Designing a minibinder against the ferric uptake regulation protein

The target is the ferric uptake regulation protein from Eubacteriales.

Target sequence: MPKYAEEILAAVTELQQHPTAEQVFLEMKREHPSIALGTVYKHLNGLAEEGLLLRITEQGSPDRYDRTERHDHLICSRCGKIADVHLPDIQSRIEHALGREILSYDLKIRYICPDCRKQEENNAEGGTQ

Starting binder sequence: SEEEEFERALRELLDRAEDILQNVQDEDEMDEEFMRLFSEVEERFSPREQREFKKRFTELLRRAEN

Co-folded model of the target and the binder:
Amino acid sequence: MPKYAEEILAAVTELQQHPTAEQVFLEMKREHPSIALGTVYKHLNGLAEEGLLLRITEQGSPDRYDRTERHDHLICSRCGKIADVHLPDIQSRIEHALGREILSYDLKIRYICPDCRKQEENNAEGGTQ
Amino acid sequence: SEEEEFERALRELLDRAEDILQNVQDEDEMDEEFMRLFSEVEERFSPREQREFKKRFTELLRRAEN
Repeated sequence: MPKYAEEILAAVTELQQHPTAEQVFLEMKREHPSIALGTVYKHLNGLAEEGLLLRITEQGSPDRYDRTERHDHLICSRCGKIADVHLPDIQSRIEHALGREILSYDLKIRYICPDCRKQEENNAEGGTQ
Repeated sequence: SEEEEFERALRELLDRAEDILQNVQDEDEMDEEFMRLFSEVEERFSPREQREFKKRFTELLRRAEN
């Protein structure tokens, strides 16, 4: 097994925040102070090429990495923050409702995150001063 | 010009990165070579130039995996 590959995979998977290579690097330095950023890039690229991680590319932004486990995203309509969610049995429920097998599904859920909900609650109370 | 100097330095450092990927087989040695390379990038390049280097380095990695 390559020296850092399992730990880098675990860092991406456990963070659940779609880290950049530099964010993974900072996590890896906690246990491996002498790790080079180039080494982290190499391992992330290798893991993505092997299909063990997903690479998310957006123009003008650093690549982000995500676990390959199926999961869904909650997107805050106020701040744009993305939270991961696992909704068990959704594929089975879709297949049951449709009466046929499906290959995959994508689910995008918009909500108002707890931080923004608290902010809106505070603004409503402050508005009555 | 400063742009010409940047382009020369960028190509030099990317050539070193490619050489490391193609010719260094030992993982610990490769890690040491990358440490030296990325330290030099931080020393010689502005933040904007460092982002361009990192972008090109990622492209280089994809080609090297083929």

All structures and binding outcomes here are computational predictions, and none has been measured.

Step 1. Following Leu21Ile+Glu27Val, the binder's predicted affinity stays about level with that of the reference, meaning the best design so far, here the starting sequence. Neither design can be placed reliably on the target, so there are no contacts to compare. The substitutions are dropped.

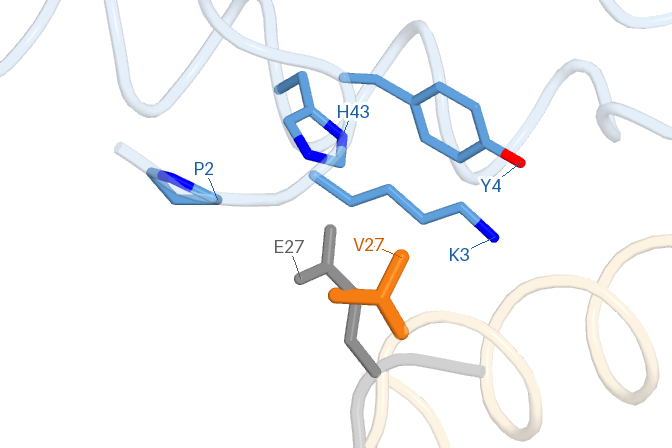
Binder Glu27Val is shown with target Pro2, Lys3, Tyr4 and His43, with the old side chain gray, the new one orange and target residues blue. Only one of the repeated predictions is pictured each time, with dashes for its possible hydrogen bonds; the description keeps to bonds found in a majority of the models.

Step 2. The binder receives Phe34Lys+Phe38Lys+Lys54Tyr, and predicted binding declines. Two aromatic side chains on helix 2 become charged, while a lysine on helix 3 becomes aromatic. Losing nonpolar surface from helix 2 may be the cost, but the binding geometry is too uncertain to tell. The reference stands.

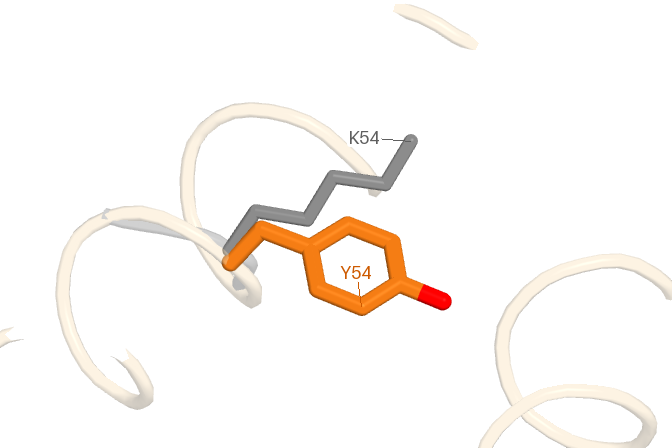
Binder Lys54Tyr is shown with the old binder laid onto the new pose and no target residue close enough to draw.

Step 3. Taken as a group, Met30Leu+Phe34His+Phe38Ala appears to disfavor modelled binding. All three positions lie on binder helix 2, and the same two phenylalanines are removed. This hints that the rings matter, although neither design docks convincingly and no substitution is isolated. None is kept.

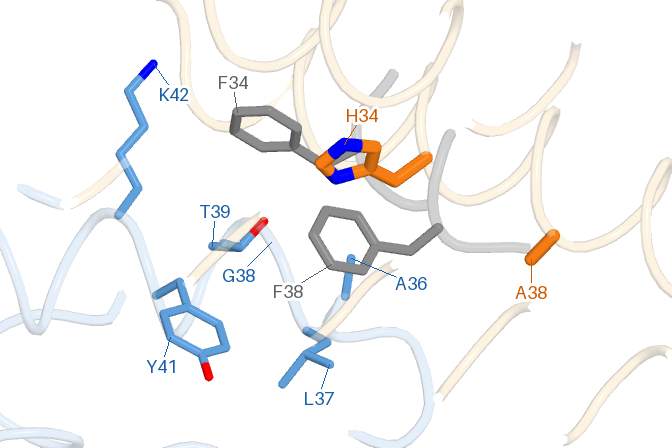
Binder Phe34His+Phe38Ala is shown with target Ala36, Leu37, Gly38, Thr39, Tyr41 and Lys42.

Step 4. Asp31Asn+Leu61Thr+Arg62Phe is predicted to make the binder tighter than the reference, and a well-defined complex emerges. On helix 2, Asn31 hydrogen-bonds to target Thr39 and the backbone of Ser34 and Ala36, and rests against Ile35. Its amide can donate hydrogen bonds, which a charged aspartate side chain cannot. On helix 3, Thr61 meets target Lys42 and hydrogen-bonds to Asn45, while binder Phe62 lies against target Asn45, Glu49 and Arg55. The credit cannot be divided, and all three enter the reference.

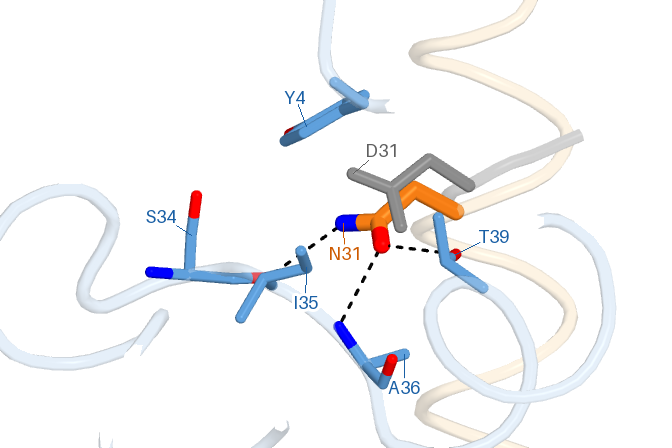
Binder Asp31Asn is shown with target Tyr4, Ser34, Ile35, Ala36 and Thr39.

Step 5. Within binder helix 3, Thr58Ser increases computed affinity. Threonine hydrogen-bonds to target Asn45. Serine keeps that bond, adds a backbone hydrogen bond with the same residue and nestles against target Tyr41. Removing the methyl group probably allows a closer fit while preserving the hydroxyl. Among other shifts, binder Thr61 gains contact with Tyr41 as binder Phe38 and Lys54 lose it, and binder Glu65 forms a salt bridge with target Lys42. Ser58 is carried forward.

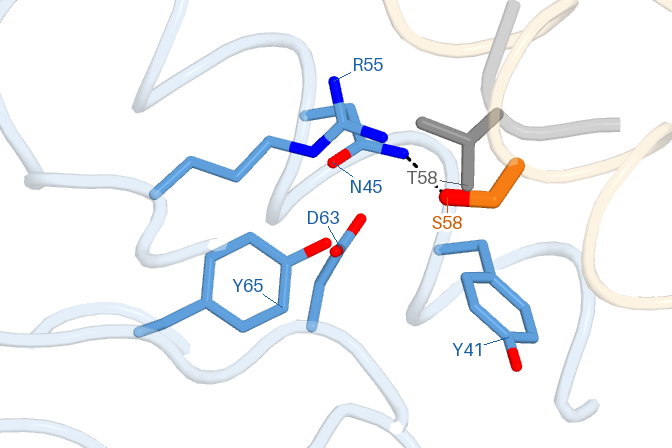
Binder Thr58Ser is shown with target Tyr41, Asn45, Arg55, Asp63 and Tyr65.

Step 6. With Phe34Asp+Phe38Ile+Phe57Tyr, predicted binding suffers greatly. In the reference, these phenylalanines from helices 2 and 3 all touch target Gly38 and between them cover Leu37, Thr39 and Tyr41. The variant no longer has a reliable placement. Glycine leaves a helix surface open to broad rings, so a charge, a smaller side chain and an added hydroxyl may together spoil the fit. The phenylalanines stay.

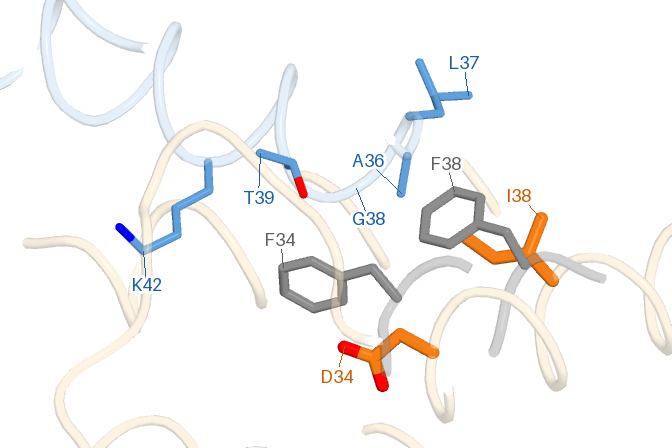
Binder Phe34Asp+Phe38Ile is shown on the earlier design's pose with target Ala36, Leu37, Gly38, Thr39 and Lys42.

Step 7. Expected affinity following Asn31Trp+Lys54Tyr falls sharply, and the binding geometry again becomes uncertain. Tryptophan is probably too bulky to reproduce the hydrogen bonds of binder Asn31. Tyrosine lacks the charge with which binder Lys54, lying against target Leu37, forms a salt bridge to Glu22. Either or both could be responsible, and neither is retained.

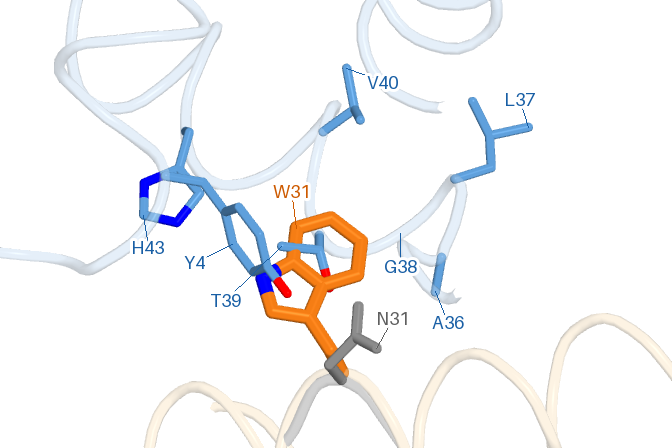
Binder Asn31Trp is shown on the earlier design's pose with target residues including Tyr4, Ala36, Thr39 and His43.

Step 8. The next substitution is Thr61Gln, and the outcome is a decline in predicted binding. Glutamine keeps the contacts with target Lys42 and Asn45 and adds a hydrogen bond to the Lys42 backbone. However, it gives up target Tyr41, and binder Glu65 loses touch with target Lys42 and Gly46. The longer side chain may disturb the seating of helix 3, so an added hydrogen bond need not be a net gain. Thr61 stays.

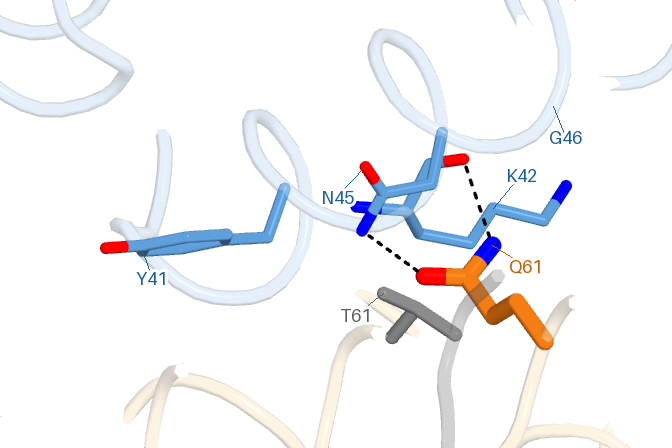
Binder Thr61Gln is shown with target Tyr41, Lys42, Asn45 and Gly46.

Step 9. On its own, Phe62Trp appears roughly neutral for modelled binding. Both rings lie against target Asn45, Glu49 and Arg55, and tryptophan also reaches Ala48. This helix 3 position seems to have room for a larger aromatic group without rewarding it. The reference keeps Phe62.

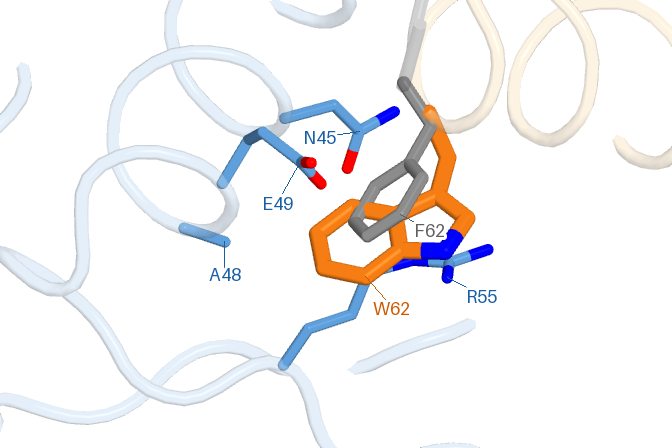
Binder Phe62Trp is shown with target Asn45, Ala48, Glu49 and Arg55.

Step 10. Glu65Ala is expected to give a tighter binder than the reference. Near the end of helix 3, glutamate pairs with target Lys42 and touches Gly46, whereas alanine contacts target Glu49. Binder Phe38 regains target Tyr41, and binder Lys55 gains hydrogen bonds to the backbone of target Glu58 and Ser61, though binder Glu27 and Thr61 lose some packing. Removing a negative charge near Glu49 may let the helix settle better, outweighing the lost salt bridge. Ala65 is adopted.

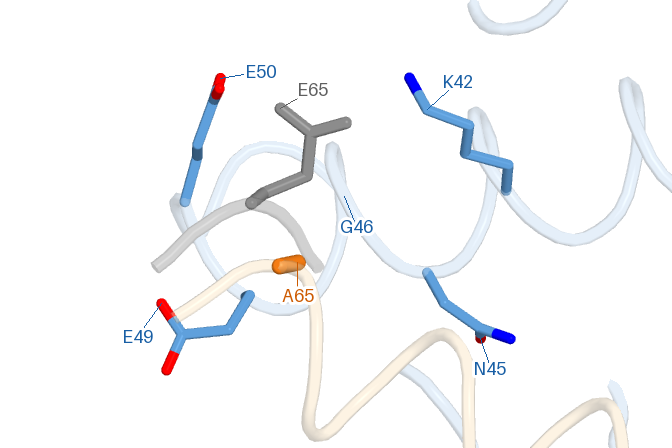
Binder Glu65Ala is shown with target Lys42, Asn45, Gly46, Glu49 and Glu50.

Step 11. Within binder helix 1, Leu21Gln greatly decreases predicted affinity. Leucine sits against target Lys42, which glutamine only grazes. Farther away, binder Lys55 loses its hydrogen bonds to the target backbone, and binder Ser58 loses a hydrogen bond it has by now formed with target Asp63. Leucine probably suits the nonpolar stem of the lysine and may also brace the binder's helices. Leu21 remains.

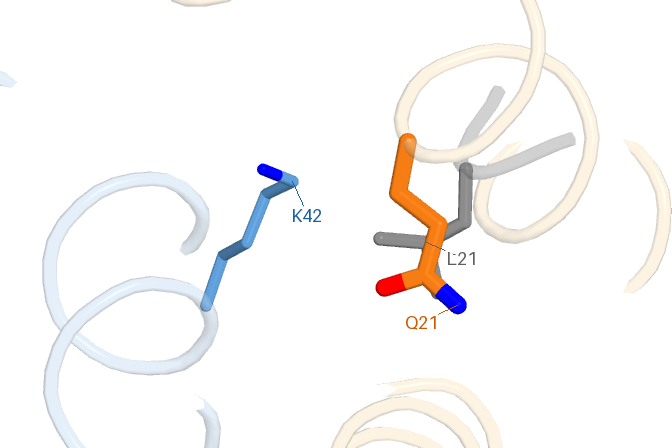
Binder Leu21Gln is shown with target Lys42.

Step 12. With Phe34Leu, computed binding suffers. Phenylalanine spans target Gly38 and Thr39, but leucine reaches only Gly38. Binder Met35 gains contact with target Ser34, while binder Lys55 loses its bonds to target Glu58 and Ser61 and a salt bridge with Asp63. Nonpolar character alone seems insufficient without the ring's breadth. The reference is unchanged.

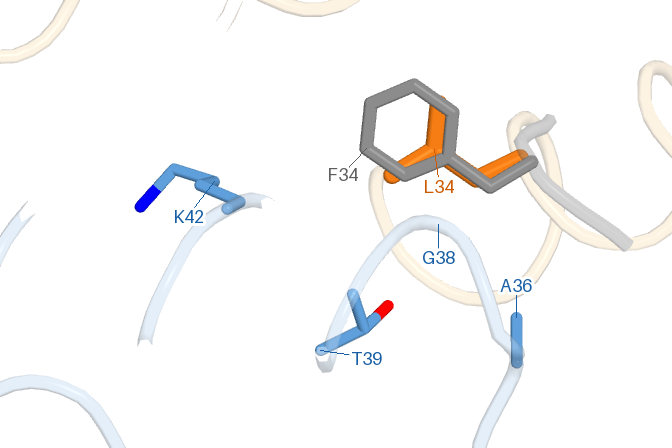
Binder Phe34Leu is shown with target Ala36, Gly38, Thr39 and Lys42.

Step 13. Predicted affinity following Glu4Ala+Asn66Gln increases. Position 4, on helix 1, has no persistent target contact in either form, and the terminal residue 66 touches target Glu49 before and after. Binder Glu59 even loses a salt bridge with target Arg55. The contacts do not explain the gain. Both substitutions join the reference.

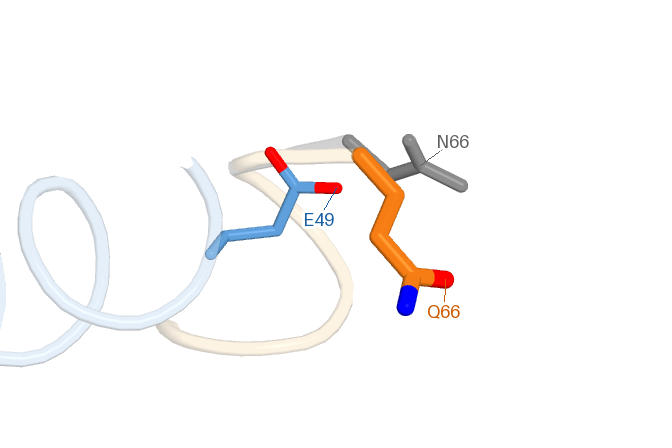
Binder Asn66Gln is shown with target Glu49.

Step 14. Phe34Leu is applied to the updated reference, and the outcome is a decline in modelled binding. As in step 12, leucine keeps target Gly38 but misses Thr39, and binder Lys55 loses the same polar contacts. New contacts from binder Glu27 to target Lys3 and from binder Met35 to target Ser34 apparently do not compensate. Phe34 stays.

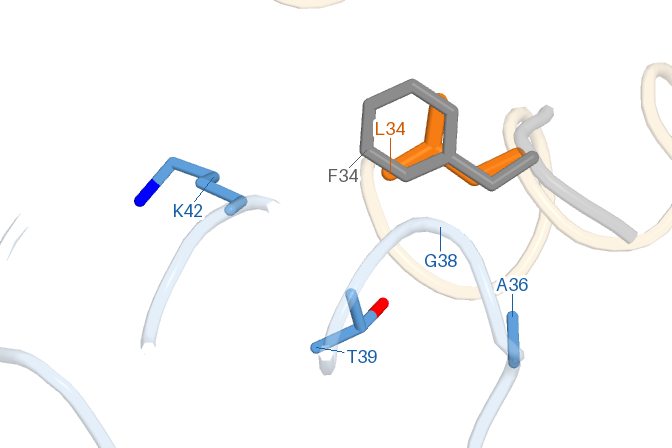
Binder Phe34Leu is shown beside target Ala36, Gly38, Thr39 and Lys42.

Step 15. Taken as a pair, Phe34Leu+Met35Asn appears to disfavor predicted binding. On helix 2, Asn35 keeps methionine's contact with target Ala36 and adds a hydrogen bond to the Ser34 backbone. Binder Leu34 still misses target Thr39, however, and binder Lys55 again disengages. The new bond does not seem to make up for the ring, and the pair is dropped.

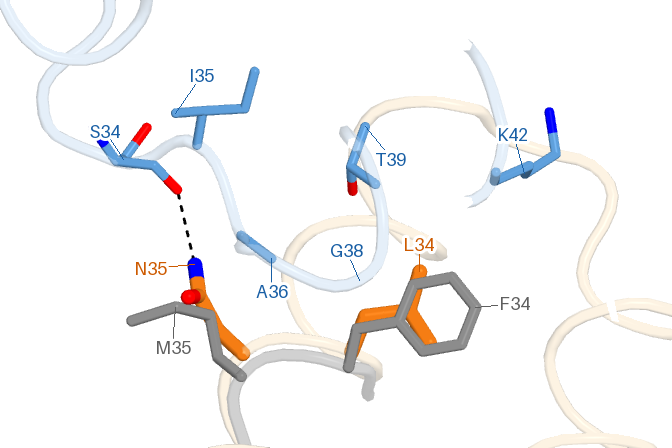
Binder Phe34Leu+Met35Asn is shown with target Ser34, Ile35, Ala36, Gly38, Thr39 and Lys42.

Step 16. Ser58Val is predicted to make a far looser binder. In the current reference, serine hydrogen-bonds to target Asn45, Asp63 and Tyr65 and touches Tyr41. Valine keeps only the Tyr41 contact, and binder Lys55 also loses its polar partners. Together with step 5, this suggests a cramped polar site, where threonine brings an unwelcome branch and valine has the branch without the hydroxyl. Ser58 is retained.

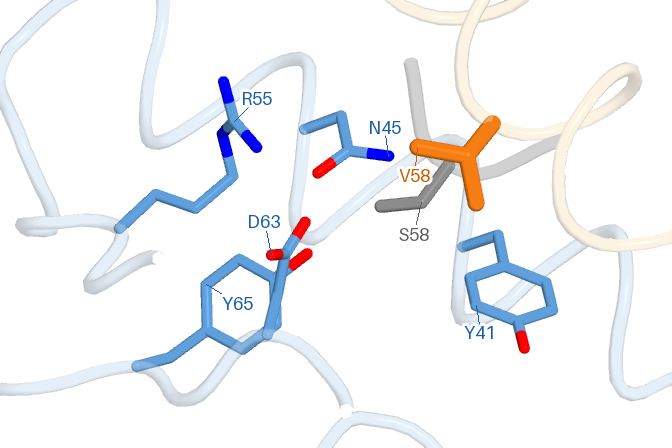
Binder Ser58Val is shown with target Tyr41, Asn45, Arg55, Asp63 and Tyr65.

Step 17. Within binder helix 1, Glu7Gln leaves computed affinity about the same. Neither side chain engages the target consistently, which probably explains why removing the charge matters little. The reference keeps Glu7.

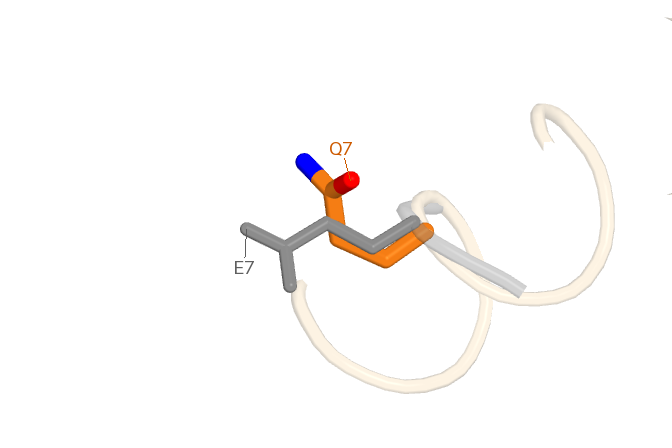
Binder Glu7Gln is shown with no target residue close enough to draw.

Step 18. With Met30Gln+Phe34Leu, predicted binding suffers greatly. On helix 2, Gln30 keeps methionine's contact with target Lys42 and adds a hydrogen bond to it. Meanwhile, binder Leu34 misses target Thr39, binder Lys55 loses target Asp63, and binder Ser58 loses target Tyr65. Since Phe34Leu alone costs less in step 14, Met30Gln probably adds to the damage, perhaps because a nonpolar side chain better suits the lysine's stem. Neither is kept.

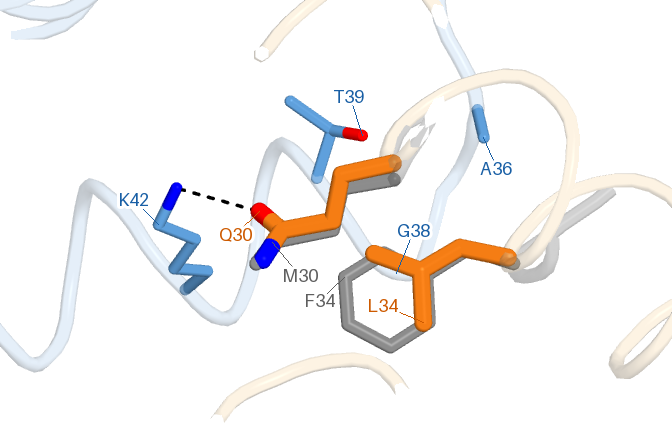
Binder Met30Gln+Phe34Leu is shown with target Ala36, Gly38, Thr39 and Lys42.

The best design is the reference reached in step 13, which is predicted to bind far better than the start and has a confidently modelled interface. It carries Glu4Ala+Asp31Asn+Thr58Ser+Leu61Thr+Arg62Phe+Glu65Ala+Asn66Gln.

Final binder sequence: SEEAEFERALRELLDRAEDILQNVQDEDEMNEEFMRLFSEVEERFSPREQREFKKRFSELTFRAAQ

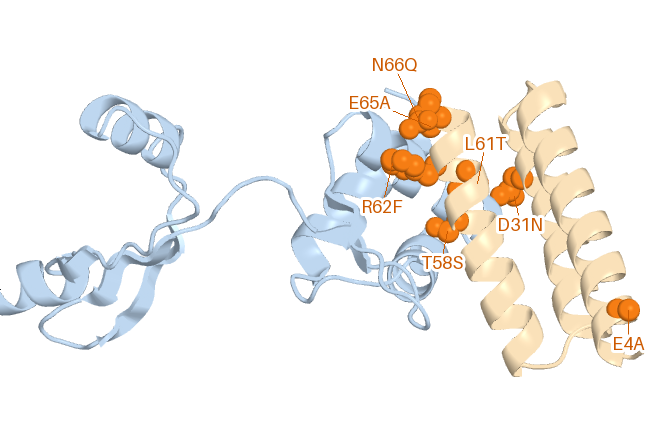
The final complex is shown with the target pale blue, the binder pale orange and the side chains that differ from the start as orange spheres.

The predictions favor a binder whose helices 2 and 3 cover the target helix running from Leu37 to Glu49. Binder Phe34, Phe38 and Phe57 supply aromatic rings around target Gly38, with the clearest evidence for Phe34. Nonpolar binder Leu21 and Met30 lie against target Lys42. Binder position 62 accepts phenylalanine or tryptophan, and position 65 does better with alanine than with glutamate.

Around this packing, the predictions favor compact polar side chains on the binder: serine at 58, threonine at 61 and asparagine at 31, although the last is never tested alone. Binder Lys54 and Lys55 provide positive partners for target Glu22 and Asp63. The changes to avoid in the binder are shrinking or charging the aromatic cluster, making positions 21 or 30 polar, branching position 58 and lengthening position 61. An added hydrogen bond is not expected to help if it costs contacts elsewhere in the interface.